# Reviewing an antibody Fv against an IS3 family transposase

The starting design is an antibody Fv whose heavy and light chains both sit against a largely helical patch of an IS3 family transposase from Alphaproteobacteria.

Target sequence: MRFCFIEDNRRVYPVRLICAVLEVSASGYYAWRGRPESARVVADRDLTGRIRHVHADNRAVYGSPHVHAALCAQGQRVGVNRVACLMRHHGIQGRY

Starting design: VH: QVQLVQSGAEVAKPGTSVKLSCKASGYSFDYLAFQWVKQRPGQGLEWIGTILPKFDATGYAQKFQGKATLTADKSSKTVYMHLSSLASEDSAVYYCARYDYIDEEDYQYWGQGTSVTVSS VL: DIVMTQSHLSMSTSLGDPVSITCKASQDISIFVAWYQQKPGQSPRRLIYSASKRDIGVPDRFTGSGAGTDFTFTISSVQAEDLAVYYCQQDDKRPYTFGGGTKLEIK

Modelled complex:
């Protein structure tokens, strides 16, 4: 949640000012953003693929809370905020 | 060009509260960020907290949790700091500062400061 | 809380001479330090942010450097209008603490 919020809003505010209203350090955000491509990209790619599969299997109706619940029912250990962040980043939306 | 105007000096009794204001001029109040800084006479600077009016989001130094409350009023382009349960250690000059973030450049402007005096 | 230590409470220098003010953080804060100038009776003014970036309108004689825990602020040729108290501030992790300040005086 917090790092994704920063990522989404860094064009509007300097990162350090967004960090001021969150419980994160600026250095922590940049370390998260710059993690080795093999570690972060592989994990994000795998999770994004699973998100797309769950979303497609449910006729693209599920928003991030329902996608997260379905992933947890499949045995995935992932936070709801991480799922929401990846869905926003990749343009994966639910319907009402 | 004046970018930020703070309210006038306050004299208050112990145990009461005051509400300081910081009025921004110019464009796009929602995209500004604000912070407040305390300076007691002859002392250094202390960061109090930050407010992002777009999200109505605040962050405070733990020392000022419960003492200071930051709010924003978009219609008047004004940020407020409410100081509660005033004591002698709250006597200080309080500065607000604004940040304009334009095209990845960070511009900072300060208000003139508001003196708060807590006396019997 | 991250402690920012400025080792000198005051420094004396001559007009035209260089001066450097140091600041040490109690932990690694990457480049997230700013330098402020406060002249008597005035509001603080940020001169440097992100360790080395000058704020708008700040003369070239003001520079900053450092990363991690050790930071330096330099005035390459001191002018009469540079008489002030100088503060470092970390803005890596809240609370965004200031150093105790260094008063610059001219002999």
């Amino acid at each position: 949640m917090r790092f994704c919020f920063i990522e989404d809003n860094r064009r509007v505010y300097p990162v350090r000012l967004i960090c001021a209203v969150l419980e994160v350090s600026a250095s922590g955000y940049y370390a998260w953003r710059g993690r080795p491509e093999s570690a972060r990209v592989v994990a994000d790619r795998d999770l994004t693929g699973r998100i797309r599969h769950v979303h497609a299997d449910n006729r693209a109706v599920y928003g991030s809370p329902h996608v997260h619940a379905a992933l947890c029912a499949q045995g995935q250990r992932v936070g709801v905020n991480r799922v929401a962040c990846l869905m926003r980043h990749h343009g994966i939306q639910g319907r009402y | 060009q004046v970018q930020l105007v703070q309210s006038g000096a306050e004299v208050a009794k112990p145990g009461t509260s005051v509400k300081l204001s910081c009025k921004a001029s110019g464009y796009s109040f929602d995209y500004l960020a604000f912070q407040w800084v305390k300076q007691r006479p002859g002392q250094g600077l202390e960061w109090i907290g930050t407010i992002l009016p777009k999200f109505d989001a605040t962050g405070y130094a733990q020392k000022f949790q419960g003492k200071a409350t930051l709010t924003a009023d978009k219609s008047s382009k004004t940020v407020y700091m409410h100081l509660s349960s005033l004591a002698s250690e709250d006597s200080a000059v309080y500065y607000c500062a604004r940040y304009d973030y334009i095209d990845e450049e960070d511009y900072q402007y300060w208000g003139q400061g508001t003196s708060v005096t807590v006396s019997s | 809380d991250i402690v920012m230590t400025q080792s000198h409470l005051s420094m004396s220098t001559s007009l035209g001479d260089p001066v450097s003010i140091t600041c040490k953080a109690s932990q690694d804060i990457s480049i997230f330090v700013a330098w402020y100038q406060q002249k008597p009776g005035q509001s603080p003014r940020r001169l440097i942010y992100s360790a080395s970036k000058r704020d708008i309108g700040v003369p070239d004689r003001f520079t900053g450097s450092g990363a991690g825990t050790d930071f330096t602020f330099t005035i390459s040729s001191v002018q009469a209008e540079d008489l002030a108290v100088y503060y470092c501030q970390q803005d890596d992790k809240r609370p965004y603490t200031f150093g105790g300040g260094t008063k610059l005086e001219i002999k």

All structures here are computed, and every effect on binding is predicted from them rather than measured. Numbering runs sequentially along each chain.

The heavy-chain loops surround target Y13 and cover the hydrophobic residues L17, A20 and V21 nearby. The light-chain loops reach from target R16 and A20 to the stretch between E23 and Y30. Heavy-chain D106 and light-chain D91 both form salt bridges with target R16. Each mutant is made from the running best, initially this design.

## Heavy-chain F55M and light-chain R94W

Heavy-chain F55 rests against target F5, N9 and Y13, while light-chain R94 hydrogen-bonds to the backbone of target A20 and touches E23. With methionine and tryptophan in their places, predicted binding is looser than for the running best.

The mutant cannot be placed reliably, so contacts offer no explanation. Neither swap is kept.

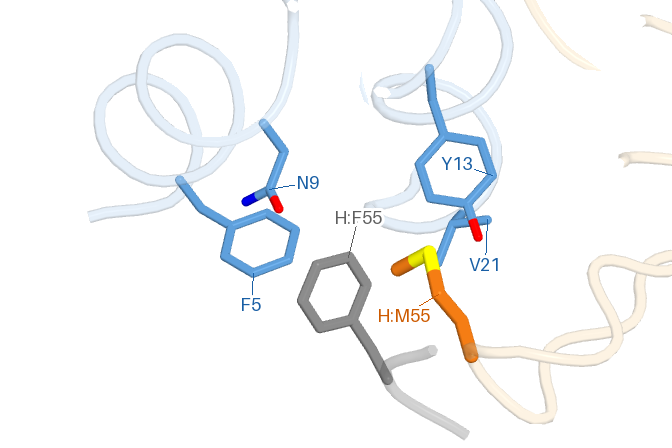
Heavy-chain F55M, with the old side chain gray, the new one orange, and target F5, N9, Y13 and V21 blue. Here and below, any dashes link polar atoms that lie close in one sampled model; the text goes by what most predictions agree on, which may be fewer bonds.

## Heavy-chain Y99F and light-chain R94W

The binder is changed by heavy-chain Y99F, which removes a hydroxyl beside target L17, and by light-chain R94W at target A20 and E23. What follows for predicted binding is impairment, and the pair is dropped.

Again no dependable structure emerges. The shared R94W is the natural suspect, since it replaces a flexible cation with a bulky ring, but it is not tested alone.

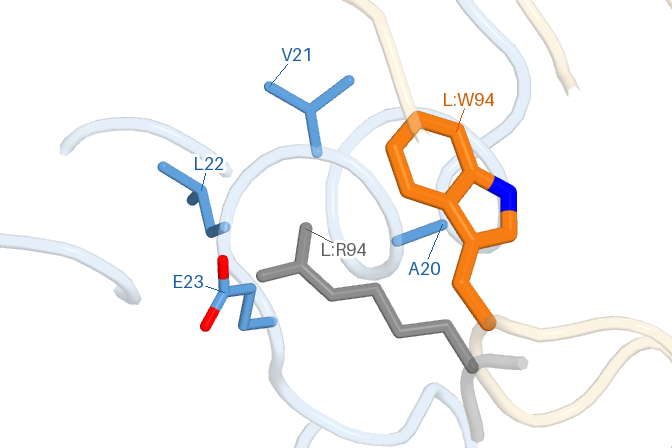
Light-chain R94W beside target A20, V21, L22 and E23.

## Heavy-chain F55Y

This swap adds a hydroxyl to the ring lying against target F5, N9 and Y13. It is predicted to be a wash.

Tyrosine keeps those neighbours and hydrogen-bonds to target N9. That bond may only repay the cost of taking the hydroxyl out of water. Phenylalanine stays.

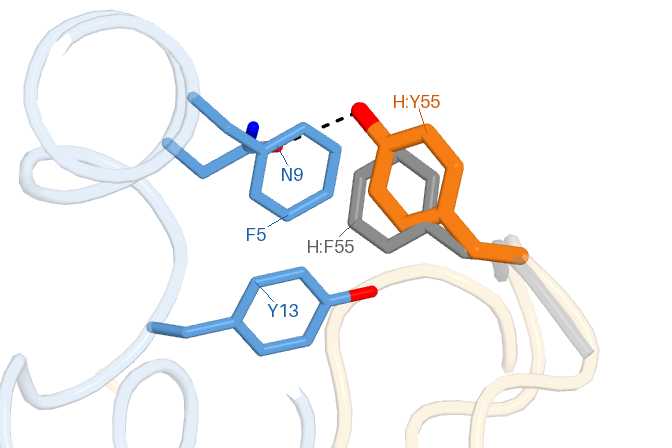
Heavy-chain F55Y with target F5, N9 and Y13.

## Heavy-chain Y31V

Here a tyrosine touching target V12 is shortened to valine. The mutant is modelled to bind about as tightly as the running best.

Valine still reaches target V12, suggesting that this contact needs no aromatic ring. The swap is not adopted.

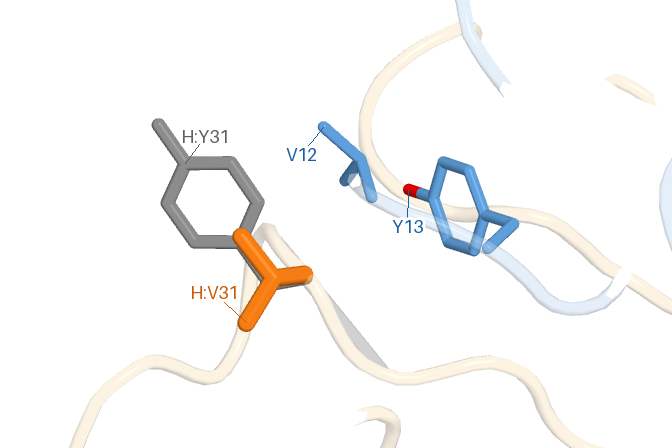
Heavy-chain Y31V near target V12 and Y13.

## Heavy-chain P53I and light-chain K93R

Heavy-chain P53 has no lasting contact with the target, and light-chain K93 leans on target S25. Swapping them for isoleucine and arginine renders the binder stickier in the prediction, and this becomes the running best.

Light-chain R93 still meets target S25. The backbones of heavy-chain L32, I53 and K54 now hydrogen-bond to target Y13, in place of heavy-chain D30, and heavy-chain L52 gains contact with target L17. Proline lacks an amide hydrogen and restricts the backbone, so removing it may let the loop settle around Y13.

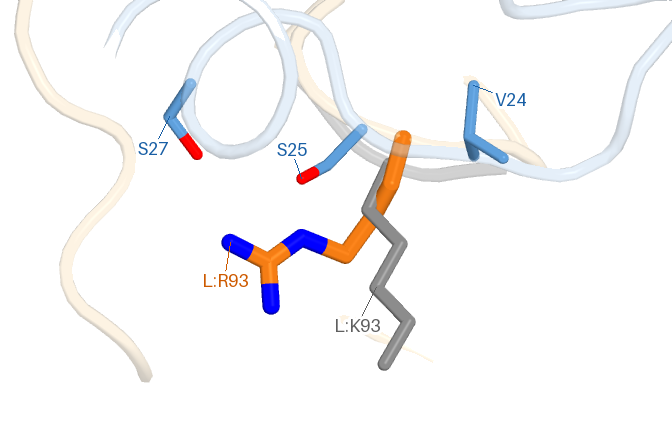
Light-chain K93R beside target V24, S25 and S27.

## Heavy-chain L52F

Heavy-chain L52 nestles among target Y13, L17, I18 and V21. What phenylalanine does to predicted binding is weaken it greatly.

No trustworthy placement results. A rigid ring is plausibly too large for the space, and leucine is retained.

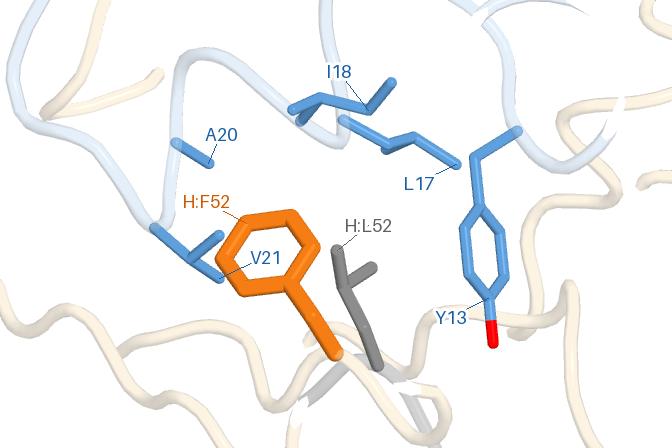
Heavy-chain L52F laid onto the earlier design's pose, with target Y13, L17, I18, A20 and V21.

## Heavy-chain T50N and light-chain F32L

Heavy-chain T50 touches target A20, and light-chain F32 covers target A26, S27 and Y30. With asparagine and leucine there, the mutant is predicted to be far looser than the running best and is set aside.

Its position on the target is uncertain. Either added polarity beside target A20 or the loss of a flat ring against Y30 could be responsible.

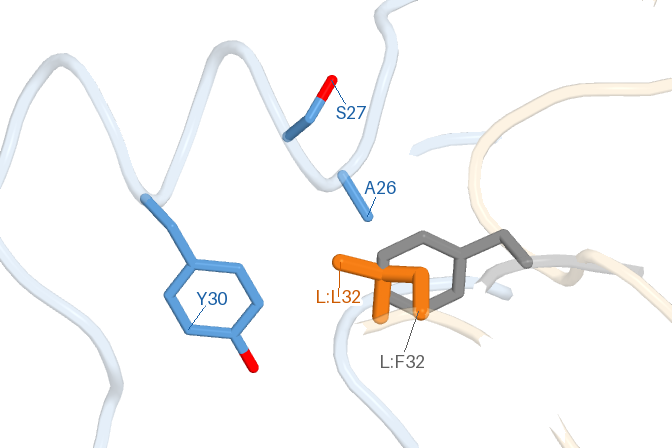
Light-chain F32L with target A26, S27 and Y30.

## Heavy-chain L32I and light-chain F32Y

Heavy-chain L32, whose backbone bonds to target Y13, becomes isoleucine. Light-chain F32, against target A26, S27 and Y30, becomes tyrosine. The computed result is impaired binding, so neither is carried forward.

Both positions keep their contacts, and heavy-chain D30 regains its bond to target Y13. The contacts do not explain the decline.

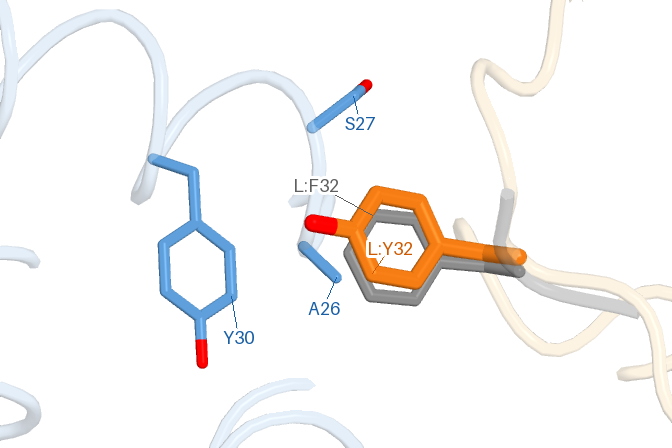
Light-chain F32Y facing target A26, S27 and Y30.

## Heavy-chain D106L and light-chain R93P

Heavy-chain D106 touches target P14 and pairs with R16, while light-chain R93 meets target S25. Swapping in leucine and proline is predicted to be a large setback, and the running best stands.

The mutant has no reliable bound structure. Leucine cannot form the salt bridge, and proline may distort the light-chain loop, but their effects cannot be separated.

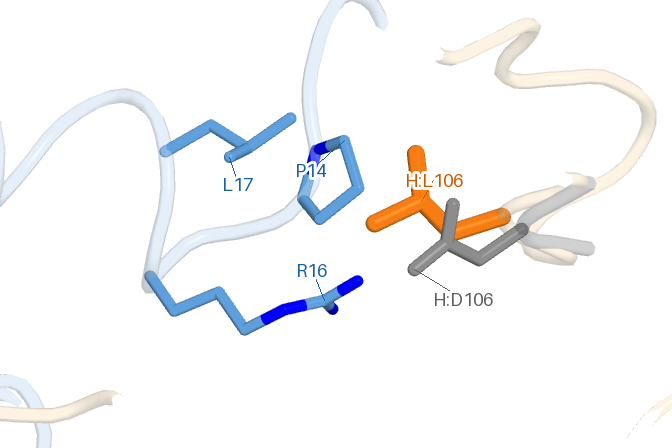
Heavy-chain D106L laid onto the earlier design's pose, with target P14, R16 and L17.

## Heavy-chain I53V and light-chain F32W

This mutant trims heavy-chain I53, backbone-bonded to target Y13, and enlarges light-chain F32, which lies on target A26, S27 and Y30. It is expected to bind about as tightly as the running best and is not adopted.

Valine preserves the backbone bond, while tryptophan keeps the old contacts and also reaches target R16. Both seem tolerated, unless opposing effects cancel.

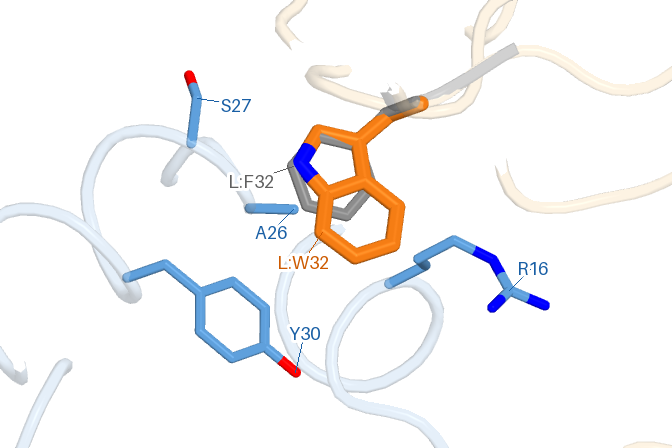
Light-chain F32W among target R16, A26, S27 and Y30.

## Light-chain R93K

Light-chain R93, beside target S25, returns to lysine. In the model, this leaves the binder no more or less sticky, and arginine stays.

Lysine also touches target S25, and heavy-chain K54 picks up contact with target V12. Because this mutant differs from the start only by heavy-chain P53I, it points to that swap as the source of the earlier gain.

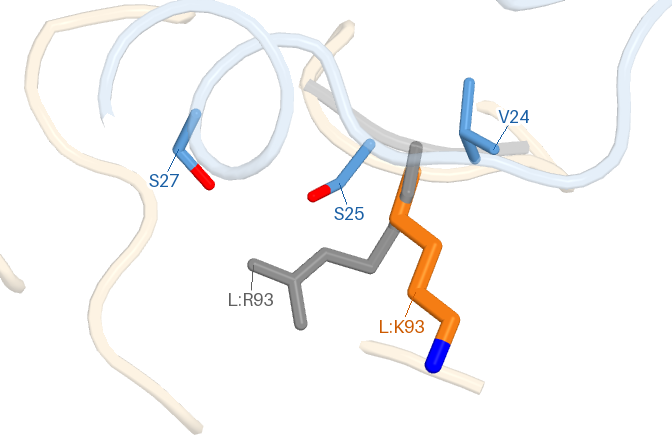
Light-chain R93K near target V24, S25 and S27.

## Heavy-chain Y101F and light-chain Y96F

Heavy-chain Y101 lies along target R11, V12, Y13 and P14. Light-chain Y96 touches target A20 and hydrogen-bonds to the backbone at R16 and A20. Removing both hydroxyls strengthens predicted binding, giving a new running best.

Both rings keep their packing, though light-chain F96 loses the hydrogen bonds. Heavy-chain D30 regains its backbone bond to target Y13, and light-chain R94 settles against target A20. Burying one or both hydroxyls may have cost more than it returned, but neither swap can be credited alone.

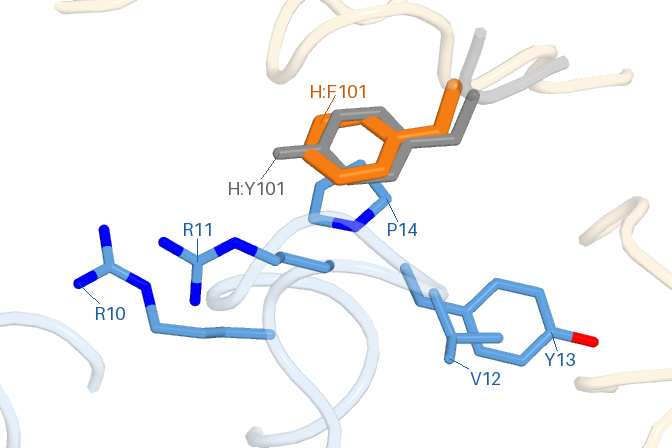
Heavy-chain Y101F alongside target R10, R11, V12, Y13 and P14.

## Heavy-chain K54I and G59Y

Heavy-chain K54 lies against target Y13 and bonds to it through the backbone, while heavy-chain G59 only grazes target A20 and V21. With isoleucine and tyrosine, predicted binding is far looser, and the mutant is dropped.

Isoleucine preserves the Y13 contacts. Tyrosine presses on target A20 and V21 and hydrogen-bonds to the L17 backbone. Target I18 exchanges heavy-chain L52 for F55 as a neighbour, and light-chain F32 loses a contact with target R16. Bulk in place of glycine may shift the interface, though losing lysine could also matter.

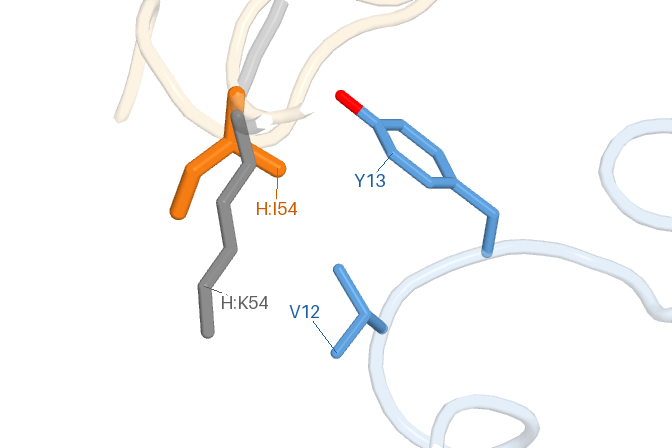
Heavy-chain K54I beside target V12 and Y13.

## Heavy-chain L52V and K54H

Valine replaces heavy-chain L52 amid target Y13, L17, I18 and V21, and histidine replaces heavy-chain K54 at target Y13. What follows is a severe impairment of modelled binding, so neither is kept.

Histidine retains lysine's contacts, but valine falls short of target I18. Heavy-chain L32 and I53 also lose their backbone bonds to target Y13. Together with L52F, this suggests a site sized for leucine, although histidine may share the blame.

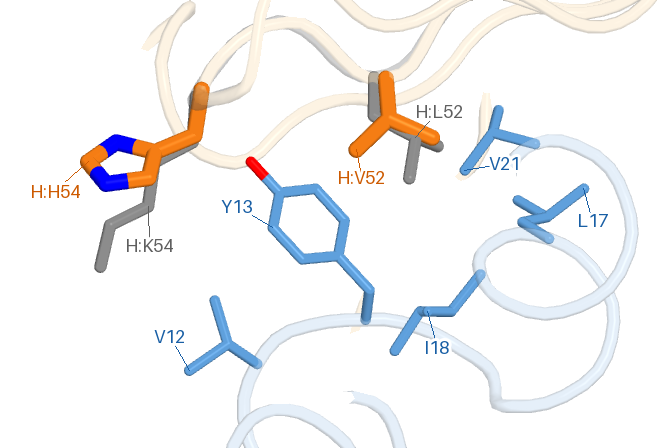
Heavy-chain L52V and K54H with target V12, Y13, L17, I18 and V21.

## Heavy-chain L32F and light-chain R94S

The heavy-chain L32 backbone bonds to target Y13. Light-chain R94 touches target A20, bonds to its backbone and by now forms a salt bridge with E23. Swapping them for phenylalanine and serine is a predicted setback and is not carried forward.

The Y13 bond survives and light-chain F96 gains contact with target R16, but serine merely touches target A20. Losing arginine's polar interactions is the likeliest cause, consistent with the R94W mutants.

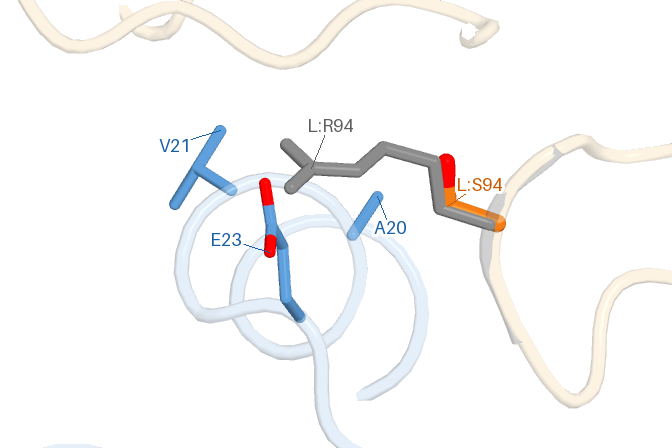
Light-chain R94S near target A20, V21 and E23.

## Heavy-chain Y99H

Under evaluation is histidine in place of the tyrosine against target L17. The mutant is predicted to be a tighter binder and becomes the running best.

Histidine keeps that contact, and heavy-chain Q35 now reaches target L17 too. The smaller polar ring may let L17 seat more closely.

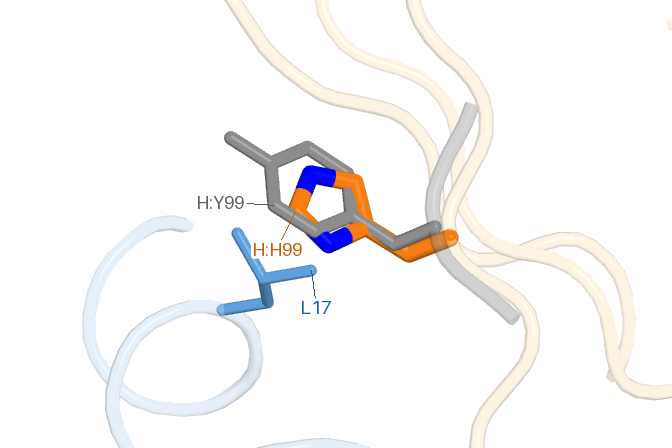
Heavy-chain Y99H against target L17.

## Heavy-chain D106L and light-chain Y49S

Heavy-chain D106 touches target P14 and pairs with target R16, which light-chain Y49 just brushes. Leucine and serine render the binder far less sticky in the prediction, and both are discarded.

Leucine makes no stable contact, while serine remains marginal. Heavy-chain E104 loses a salt bridge to target R11, and light-chain F32 parts from target R16. Both D106L mutants fare badly, which implicates the missing charge without isolating it.

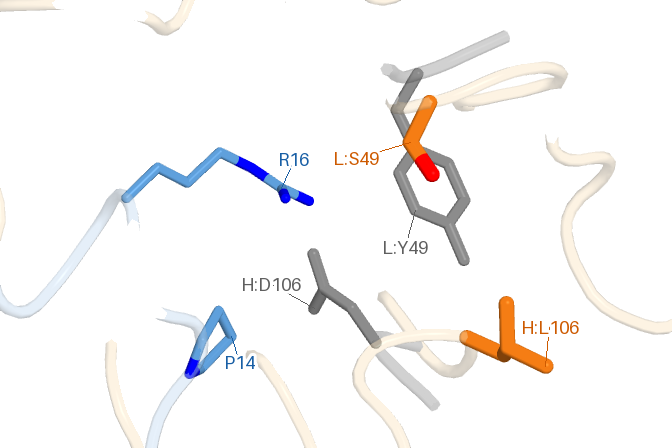
Heavy-chain D106L and light-chain Y49S with target P14 and R16.

## Heavy-chain L32Y and light-chain D91Y

Heavy-chain L32 offers its backbone to target Y13, and light-chain D91 sits against target R16 in a salt bridge. Tyrosine at both positions sharply weakens predicted binding, leaving the running best unchanged.

No convincing bound arrangement emerges. Depriving R16 of an acidic partner is a plausible cause, though crowding at heavy-chain position 32 may contribute.

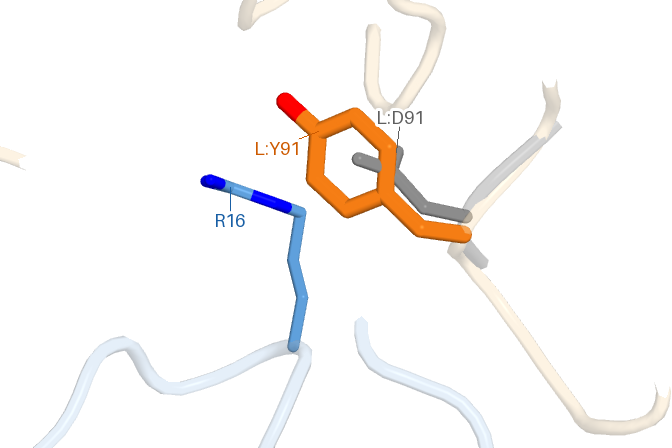
Light-chain D91Y laid onto the earlier design's pose, with target R16.

## The design with heavy-chain P53I, Y99H and Y101F and light-chain K93R and Y96F

The overall best design is: VH: QVQLVQSGAEVAKPGTSVKLSCKASGYSFDYLAFQWVKQRPGQGLEWIGTILIKFDATGYAQKFQGKATLTADKSSKTVYMHLSSLASEDSAVYYCARHDFIDEEDYQYWGQGTSVTVSS VL: DIVMTQSHLSMSTSLGDPVSITCKASQDISIFVAWYQQKPGQSPRRLIYSASKRDIGVPDRFTGSGAGTDFTFTISSVQAEDLAVYYCQQDDRRPFTFGGGTKLEIK

It is predicted to bind far better than the start, and its interface is modelled with moderate confidence.

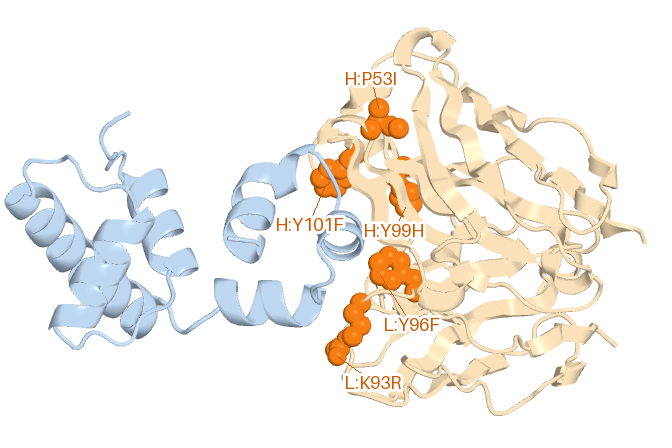
The whole final complex, with the target pale blue, the binder pale orange and side chains that differ from the start as orange spheres.

## What this target wants from a binder

The predictions favor enclosing target Y13 with backbone hydrogen bonds from heavy-chain positions 30, 32, 53 and 54. Isoleucine, and apparently valine, serves better than proline at 53. Nearby, they favor leucine at heavy-chain 52 and histidine at 99 against the helix bearing target L17. Phenylalanine and tyrosine do equally well at heavy-chain 55, while phenylalanines at heavy-chain 101 and light-chain 96 are favored as a pair.

Around this hydrophobic centre, the predictions favor complementary charges: heavy-chain D106 and light-chain D91 for target R16, and light-chain R94 for target E23 and the A20 backbone. Phenylalanine or tryptophan at light-chain 32 appears to suit target A26, S27 and Y30. These preferences all rest on paired swaps. Heavy-chain 31 accepts valine, and light-chain 93 accepts lysine or arginine.

The changes to avoid, on the same predictions, are resizing heavy-chain L52, removing the charged partners and probably adding bulk at heavy-chain 32 or 59. An extra modelled hydrogen bond is not enough reason to keep a swap.